A methionine on one helix of the Bacillus thuringiensis nucleoid-associated protein BALH_0020 offers an antibody a flexible, oily side chain in otherwise rather acidic surroundings. Nearby, a pair of glycines leaves the backbone of a loop open to hydrogen bonding.

The target sequence: MMRGGMGNMNNMMKQMQKMQKEMAKAQEELGEKTVEGTAGGGMITVIANGHKQILEVKVKEEVVDPEDIEMLQDLVLAATNDALKKADELSNSTMGKFTKGLNLPGGMF

The starting antibody Fv: VH: QVQLQESGPGLVKPSQTLSLTCSFSGFSLSTGLEVFGWIRQPSGKGLEWLAHIMSRDSKHYNPSLKSRLTISKDTSKNQVSLKITSVTAADTAVYFCAHADLTKFVFDYWGQGTLVTVSS VL: DIQMTQSTSSLSASVGDRVTITCRASQSKGNNVNWYQQKPGKAVKLLIYYTSNLASGVPSRFSGSGSGTDYTLTISSLQQEDFATYFCQQLHLFKFTFGQGTKLEIK

Predicted complex (target, then binder):
Amino acid sequence: MMRGGMGNMNNMMKQMQKMQKEMAKAQEELGEKTVEGTAGGGMITVIANGHKQILEVKVKEEVVDPEDIEMLQDLVLAATNDALKKADELSNSTMGKFTKGLNLPGGMF
Amino acid sequence: QVQLQESGPGLVKPSQTLSLTCSFSGFSLSTGLEVFGWIRQPSGKGLEWLAHIMSRDSKHYNPSLKSRLTISKDTSKNQVSLKITSVTAADTAVYFCAHADLTKFVFDYWGQGTLVTVSS
Amino acid sequence: DIQMTQSTSSLSASVGDRVTITCRASQSKGNNVNWYQQKPGKAVKLLIYYTSNLASGVPSRFSGSGSGTDYTLTISSLQQEDFATYFCQQLHLFKFTFGQGTKLEIK
Repeated sequence: MMRGGMGNMNNMMKQMQKMQKEMAKAQEELGEKTVEGTAGGGMITVIANGHKQILEVKVKEEVVDPEDIEMLQDLVLAATNDALKKADELSNSTMGKFTKGLNLPGGMF
Repeated sequence: QVQLQESGPGLVKPSQTLSLTCSFSGFSLSTGLEVFGWIRQPSGKGLEWLAHIMSRDSKHYNPSLKSRLTISKDTSKNQVSLKITSVTAADTAVYFCAHADLTKFVFDYWGQGTLVTVSS
Repeated sequence: DIQMTQSTSSLSASVGDRVTITCRASQSKGNNVNWYQQKPGKAVKLLIYYTSNLASGVPSRFSGSGSGTDYTLTISSLQQEDFATYFCQQLHLFKFTFGQGTKLEIK
């Protein structure tokens, strides 16, 4: 039983632990980053974070028409989906380095 | 690929109703994210927005023409239509349909246009 | 309601020139000024949206700027294919208003 084989396994375990810490930090940082979805040329703005939590909905007065509630609903829907799409893109760009090319070997890895 | 194709009568007599149809492909009205507009251009003149309709049937009209305009859609045929009542020679123009998404709200795709002449 | 005015109906320029086309809004509301290119027999093409954003597939020699009531489209080095009529357009309260157009002609 040569110590060289155990040393190589220890280096692999250290690399895995470092990656787990970096992933946890990046995941935490995602919650602090925000994205902005819009609709109606900026009449509605939705703020979301990287965890897809909706933080704020901003509505300009000119889209609030009791005679056309469906338009308001459609604009809120579109802005929210735009924000969620951008949150996904933010998550992928932040976390992509941890999953890109990741191919865990069977068994020990 | 987004494509838009206008279809119209070519010639309409004064006082009649002008009917236009826009057929489209490359997207679906069922998403609720599409806006279709009608814009016209008299010969040698500028562009004039007429109306638009959203996938979920919300509509807006040019205020100066609103009493004469009706925009509608037929989701099963992927078509948007415009009617203009009581036409005069001033309604002679090339008529374009155009597409916007609900987020940007800018006309990013236009048809080639169809000429309509109002003449007795 | 906002009106968009392009005071110049026609411009003549040579290939390689820097060309500026101006547009004035009747009121200082909303910064949703877009620019379109129209060539005879072709579909109208979006060039610039929201004053300064370049639309997909548009050459970088096109740029837009402006604020308040005054807006410009600039072509930094005019090319043969830039022969066209250019329209500004504003969106306000979901109503679209176009300028009357500026025709760009080669000398």

Every structure and binding outcome here is a computational prediction, and none comes from an experiment. Antibody residues are marked HC for heavy chain or LC for light chain, and numbering runs sequentially along each chain, without a standard antibody scheme.

At the start, that methionine, target M71, touches HC M54, HC H60 and LC F94. HC R56 forms a salt bridge with target D74, while HC L102 and T103 in CDR-H3 make backbone hydrogen bonds to target G40 and G41. Each round mutates the baseline, the best design so far.

Q: Should HC T103V with LC L93N go into affinity maturation?

A: Yes; the pair is predicted to boost binding and becomes the baseline. Valine replaces threonine's hydroxyl with a methyl group. HC V103 loses contact with target T38 and A78 but stays against D82, keeps the backbone bond to G41 and adds one to G40. In CDR-L3, LC N93 meets target E62 as the leucine did. Closer backbone pairing may help, though neither mutation is tested alone.

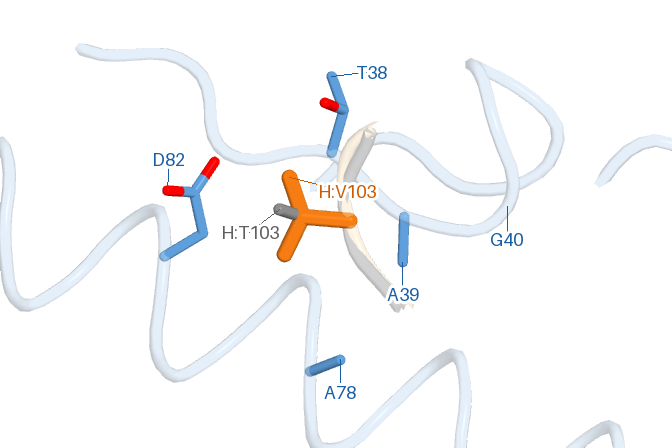
HC T103V near target T38, G40, A78 and D82, with the old side chain in gray, the new one in orange and target residues in blue. Dashes in these pictures mark polar contacts in a single prediction; the description keeps to bonds found in a majority of the models.

Q: Would HC L102V/F105H hurt the antibody's grip?

A: Yes, predicted binding weakens sharply, and the baseline stays. HC L102 normally lies against target D74, L75 and A78, and HC F105 covers target G40. The variant cannot be placed reliably, so its contacts are unknown. A shorter branch and a more polar ring plausibly deprive CDR-H3 of useful nonpolar surface.

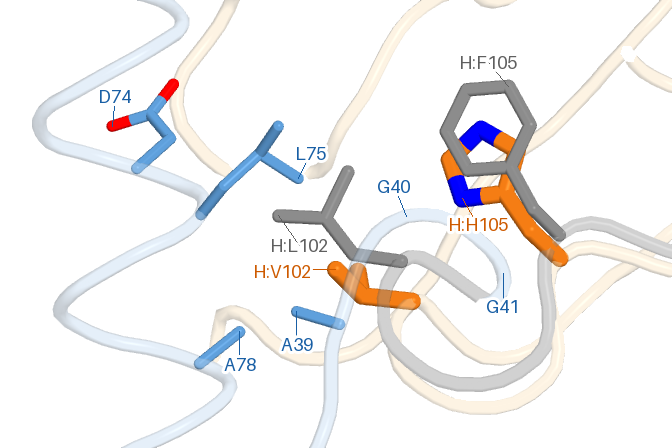
HC L102V/F105H with target G40, G41, D74, L75 and A78.

Q: If you try HC E34H/M54F/H60T with LC N31D, what do you anticipate?

A: Essentially no change in predicted binding, so the set is dropped. In CDR-H2, HC F54 reaches beyond target M71 to D74 and L75, while HC T60 gives up histidine's faint touch on M71. HC 34 and LC 31 have no lasting contact before or after. HC S58 gains a hydrogen bond to the target M71 backbone and LC N32 loses its bond to target G41, so gains and losses may cancel.

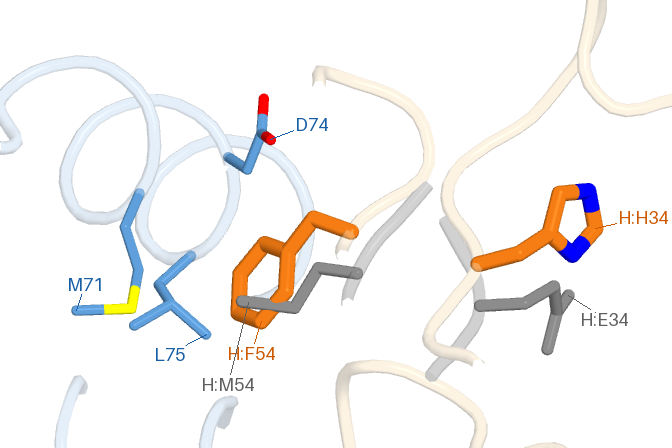
HC E34H/M54F with target M71, D74 and L75.

Q: Should HC L33M/R56K/F105R with LC F94L be carried forward?

A: No; the set seems to undermine modelled binding severely. It alters HC L33 against target L77, the HC R56 salt bridge, HC F105 over target G40, and LC F94 amid target M43, V63, M71 and L75. No dependable bound structure emerges, and with so much changed at once, no single mutation can take the blame.

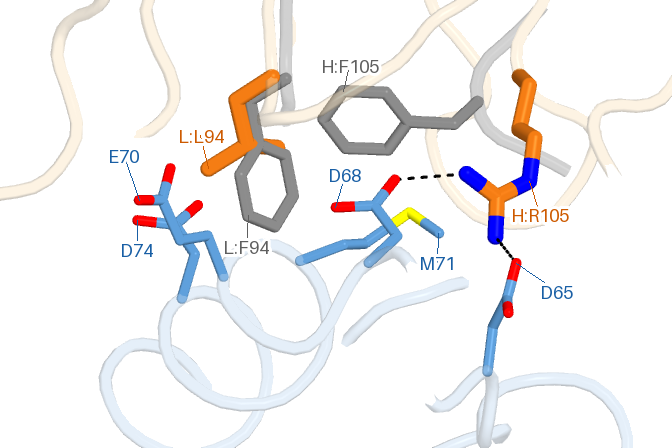
LC F94L and HC F105R, with the old binder laid onto the new pose, near target D65, D68, E70, M71 and D74.

Q: Would HC R56K with LC H92R loosen the hold on the target?

A: Yes, binding is expected to weaken, so neither is kept. HC K56 preserves the salt bridge to target D74, and LC R92 only grazes target E62, like the histidine before it. Elsewhere, despite some new contacts, HC L102 leaves target L75, LC N32 loses target G41 and LC N93 loses target E62. Conserving a charge evidently need not conserve the surrounding fit.

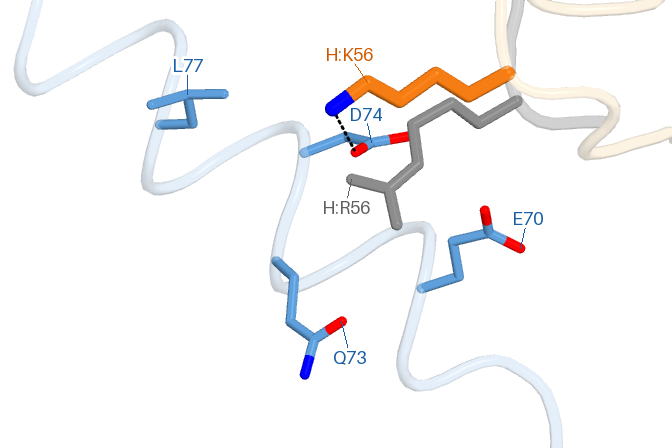
HC R56K with target E70, Q73, D74 and L77.

Q: What would you expect from HC R56H/V103T?

A: About the same computed binding, and the baseline stands. HC H56 trades the salt bridge for a hydrogen bond to target D74 and also rests against E70. The restored HC T103 keeps its backbone bond to target G41 but loses the one to G40. A hydrogen bond may therefore substitute for the ion pair at D74.

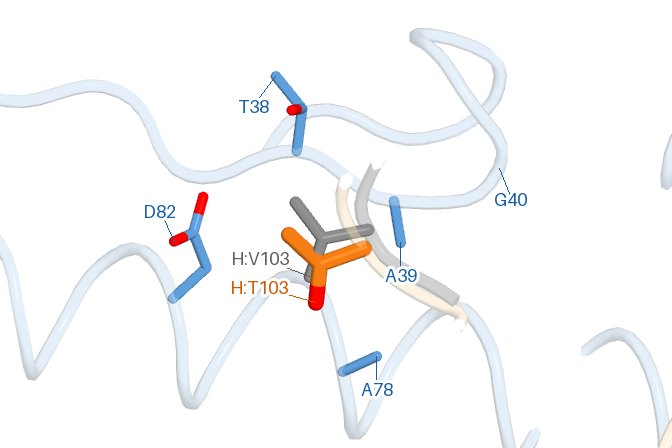
HC V103T with target T38, G40, A78 and D82.

Q: Should HC M54F/H60T with LC F94L/F96Y join the design?

A: Yes; predicted binding improves, making this the new baseline. The ring of HC F54 spreads over target M71, D74 and L75, where methionine reaches only M71. LC L94 retains target M43, M71 and L75 and exchanges V63 for G40. HC T60 just brushes M71, and LC 96 remains without a stable contact. HC S58 switches its hydrogen bond from target D68 to D74, and HC V103 loses its bond to target G40.

The same HC pair appears in the neutral third round, so the accompanying mutations seem to matter, though their separate effects are unknown.

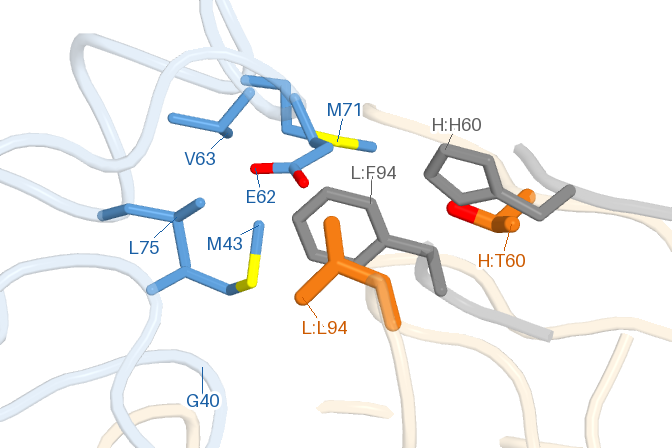
LC F94L and HC H60T with target G40, M43, V63, M71 and L75.

Q: Would HC L33V/F54L/S58K/L102V hurt the grip?

A: Yes, modelled binding falls steeply, and the set is discarded. HC V33 loses target A78, HC L54 holds only target M71, and HC V102 lets go of target D74 and L75. HC K58 touches D74 without serine's hydrogen bond, and the antibody shifts on the target. Shrinking three hydrophobic side chains probably leaves the helix poorly covered, which new backbone bonds to the glycine loop do not make up for.

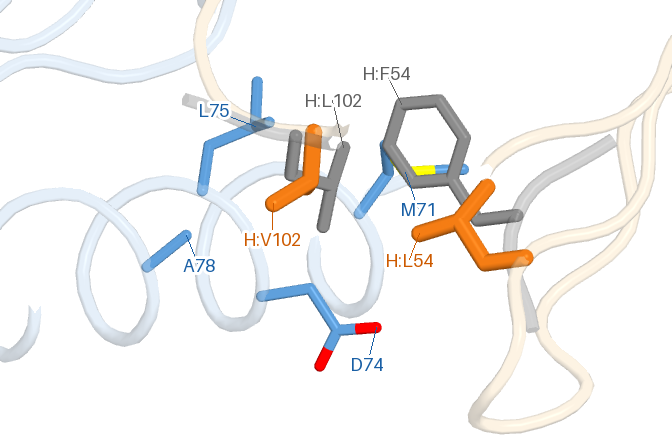
HC F54L/L102V with target M71, D74, L75 and A78.

Q: If you try HC S28D/S55T/D57G with LC T51V, what outcome do you foresee?

A: A predicted improvement, and all four enter the baseline. None of these positions steadily touches the target before or after, although HC S58 moves its hydrogen bond from target D74 back to D68. The contacts do not explain the gain. Possibly HC D57G relaxes CDR-H2 or removes a negative charge near an acidic surface.

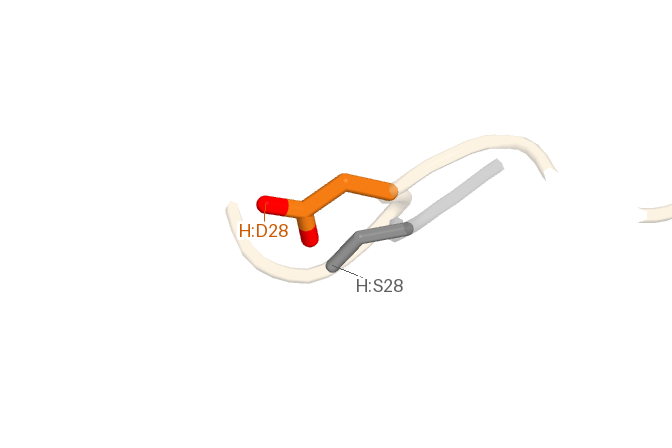
HC S28D, with no target residue close enough to be drawn.

Q: Do HC E34D/K104H and LC A55Q/N93L belong in affinity maturation?

A: They are optional; computed binding seems unaffected, and they are left out. LC L93 adds target M43 to its contact with E62, while LC L94 gains target V63 and loses M71. HC 104 skims target G41 either way, and HC 34 and LC 55 stay off the interface. LC 93 appears to accept both polar and nonpolar side chains.

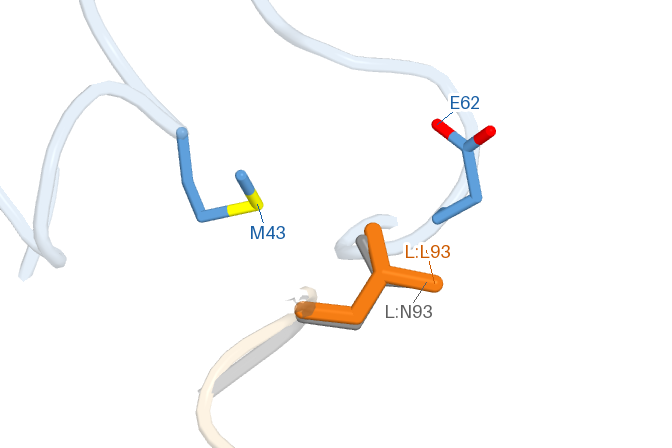
LC N93L with target M43 and E62.

Q: Would HC T60I/K104H with LC A55D/K95R weaken the hold?

A: No, predicted binding holds steady, and the baseline is unchanged. HC I60 sits more fully against target M71 than threonine does, and LC L94 picks up target V63. HC H104 still only skims target G41, and neither LC mutation makes lasting contact. Extra contact does not automatically bring a benefit.

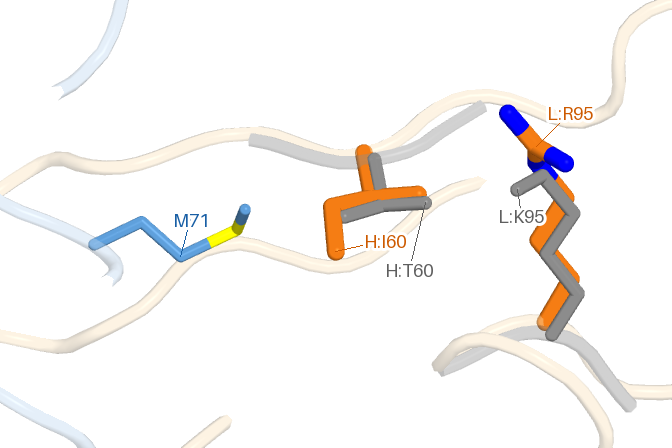
HC T60I and LC K95R with target M71.

Q: What do you anticipate from HC R56N/S58Y/V103Y with LC L94F?

A: A large decline in predicted binding, so none is retained. The mutations remove the HC R56 charge facing target D74, replace the HC S58 that bonds to target D68 and M71, and enlarge HC V103 beside target A78 and D82. There is no trustworthy pose to inspect. Crowding by the tyrosines is a reasonable guess, while LC F94 is less suspect because earlier baselines accommodate it.

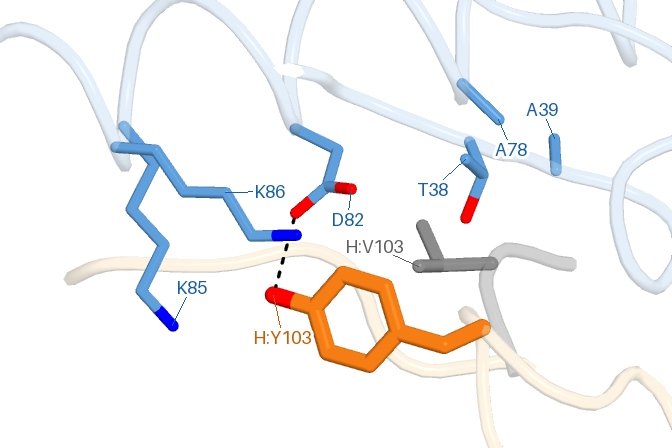
HC V103Y with target T38, A78, D82, K85 and K86.

Q: Should HC E34H/F54M/T60L with LC K29V be adopted?

A: No; the set is predicted to undermine binding. HC M54 keeps target M71 and D74 but misses L75, which HC L102 also loses. HC S58 trades its bonds to target D68 and M71 for one to D74. HC L60 hardly reaches M71, and the other two positions make no stable contact. Losing the ring's cover of L75 is a plausible cause, though it is not isolated.

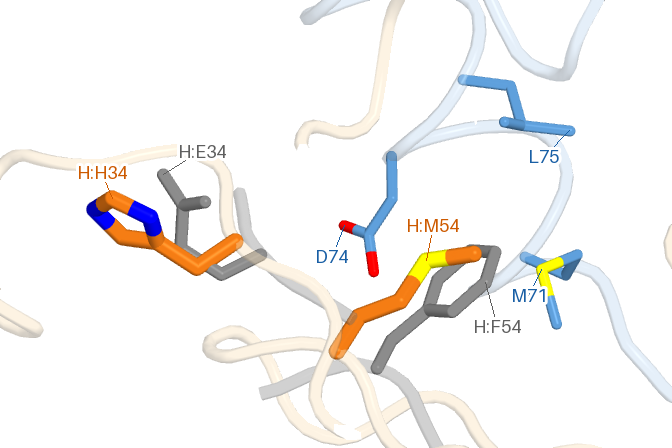
HC E34H/F54M with target M71, D74 and L75.

Q: Would HC F54W/T60I with LC K29V/N31D hurt the grip?

A: No, binding is expected to stay level, and the baseline remains. HC W54 covers target M71, D74 and L75 just as phenylalanine does, and HC I60 settles against M71. Meanwhile HC L33 loses target L77, and HC S58 loses its bonds to target D68 and M71. Both LC positions stay off the interface. There seems to be room for a larger ring at HC 54.

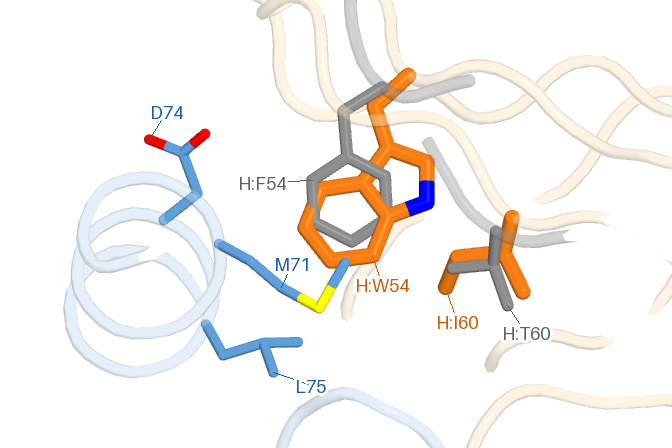
HC F54W/T60I with target M71, D74 and L75.

The best design overall comes from the ninth round and is predicted to bind far better than the start. It carries HC S28D/M54F/S55T/D57G/H60T/T103V and LC T51V/L93N/F94L/F96Y.

Its sequence: VH: QVQLQESGPGLVKPSQTLSLTCSFSGFDLSTGLEVFGWIRQPSGKGLEWLAHIFTRGSKTYNPSLKSRLTISKDTSKNQVSLKITSVTAADTAVYFCAHADLVKFVFDYWGQGTLVTVSS VL: DIQMTQSTSSLSASVGDRVTITCRASQSKGNNVNWYQQKPGKAVKLLIYYVSNLASGVPSRFSGSGSGTDYTLTISSLQQEDFATYFCQQLHNLKYTFGQGTKLEIK

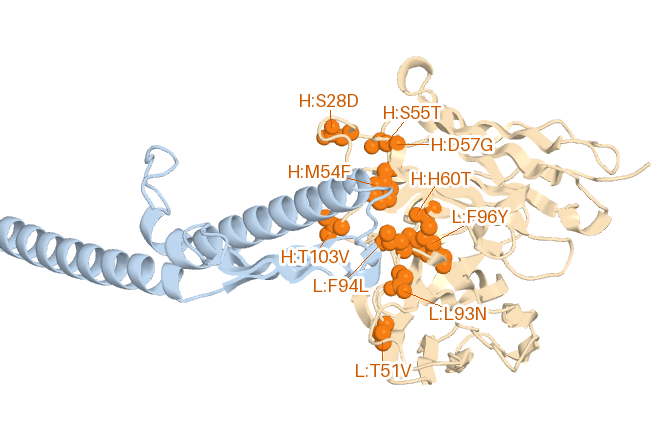
The whole final complex, with the target in pale blue, the binder in pale orange and side chains that differ from the start as orange spheres.

For this target, the predictions favor hydrophobic cover along the helix bearing M71, L75 and A78. That means an aromatic ring at HC 54 and leucines at HC 33 and HC 102, with leucine or phenylalanine at LC 94 reaching target M43. They also favor polar partners for the neighbouring acids: arginine, or perhaps histidine, at HC 56 for target D74, and serine at HC 58 for target D68. At the target's glycine loop, the preferred design uses the HC L102 backbone and LC N32 for hydrogen bonds and lays HC F105 over G40, with a compact valine or threonine fitting at HC 103.

The predictions disfavor combinations that shorten HC L102, put histidine or arginine at HC 105, or bring bulky residues to HC 58 and HC 103. Lysine and asparagine at HC 56 likewise appear only in poorer designs. Because every round changes several residues, these are warnings about combinations, and any one mutation may behave differently alone.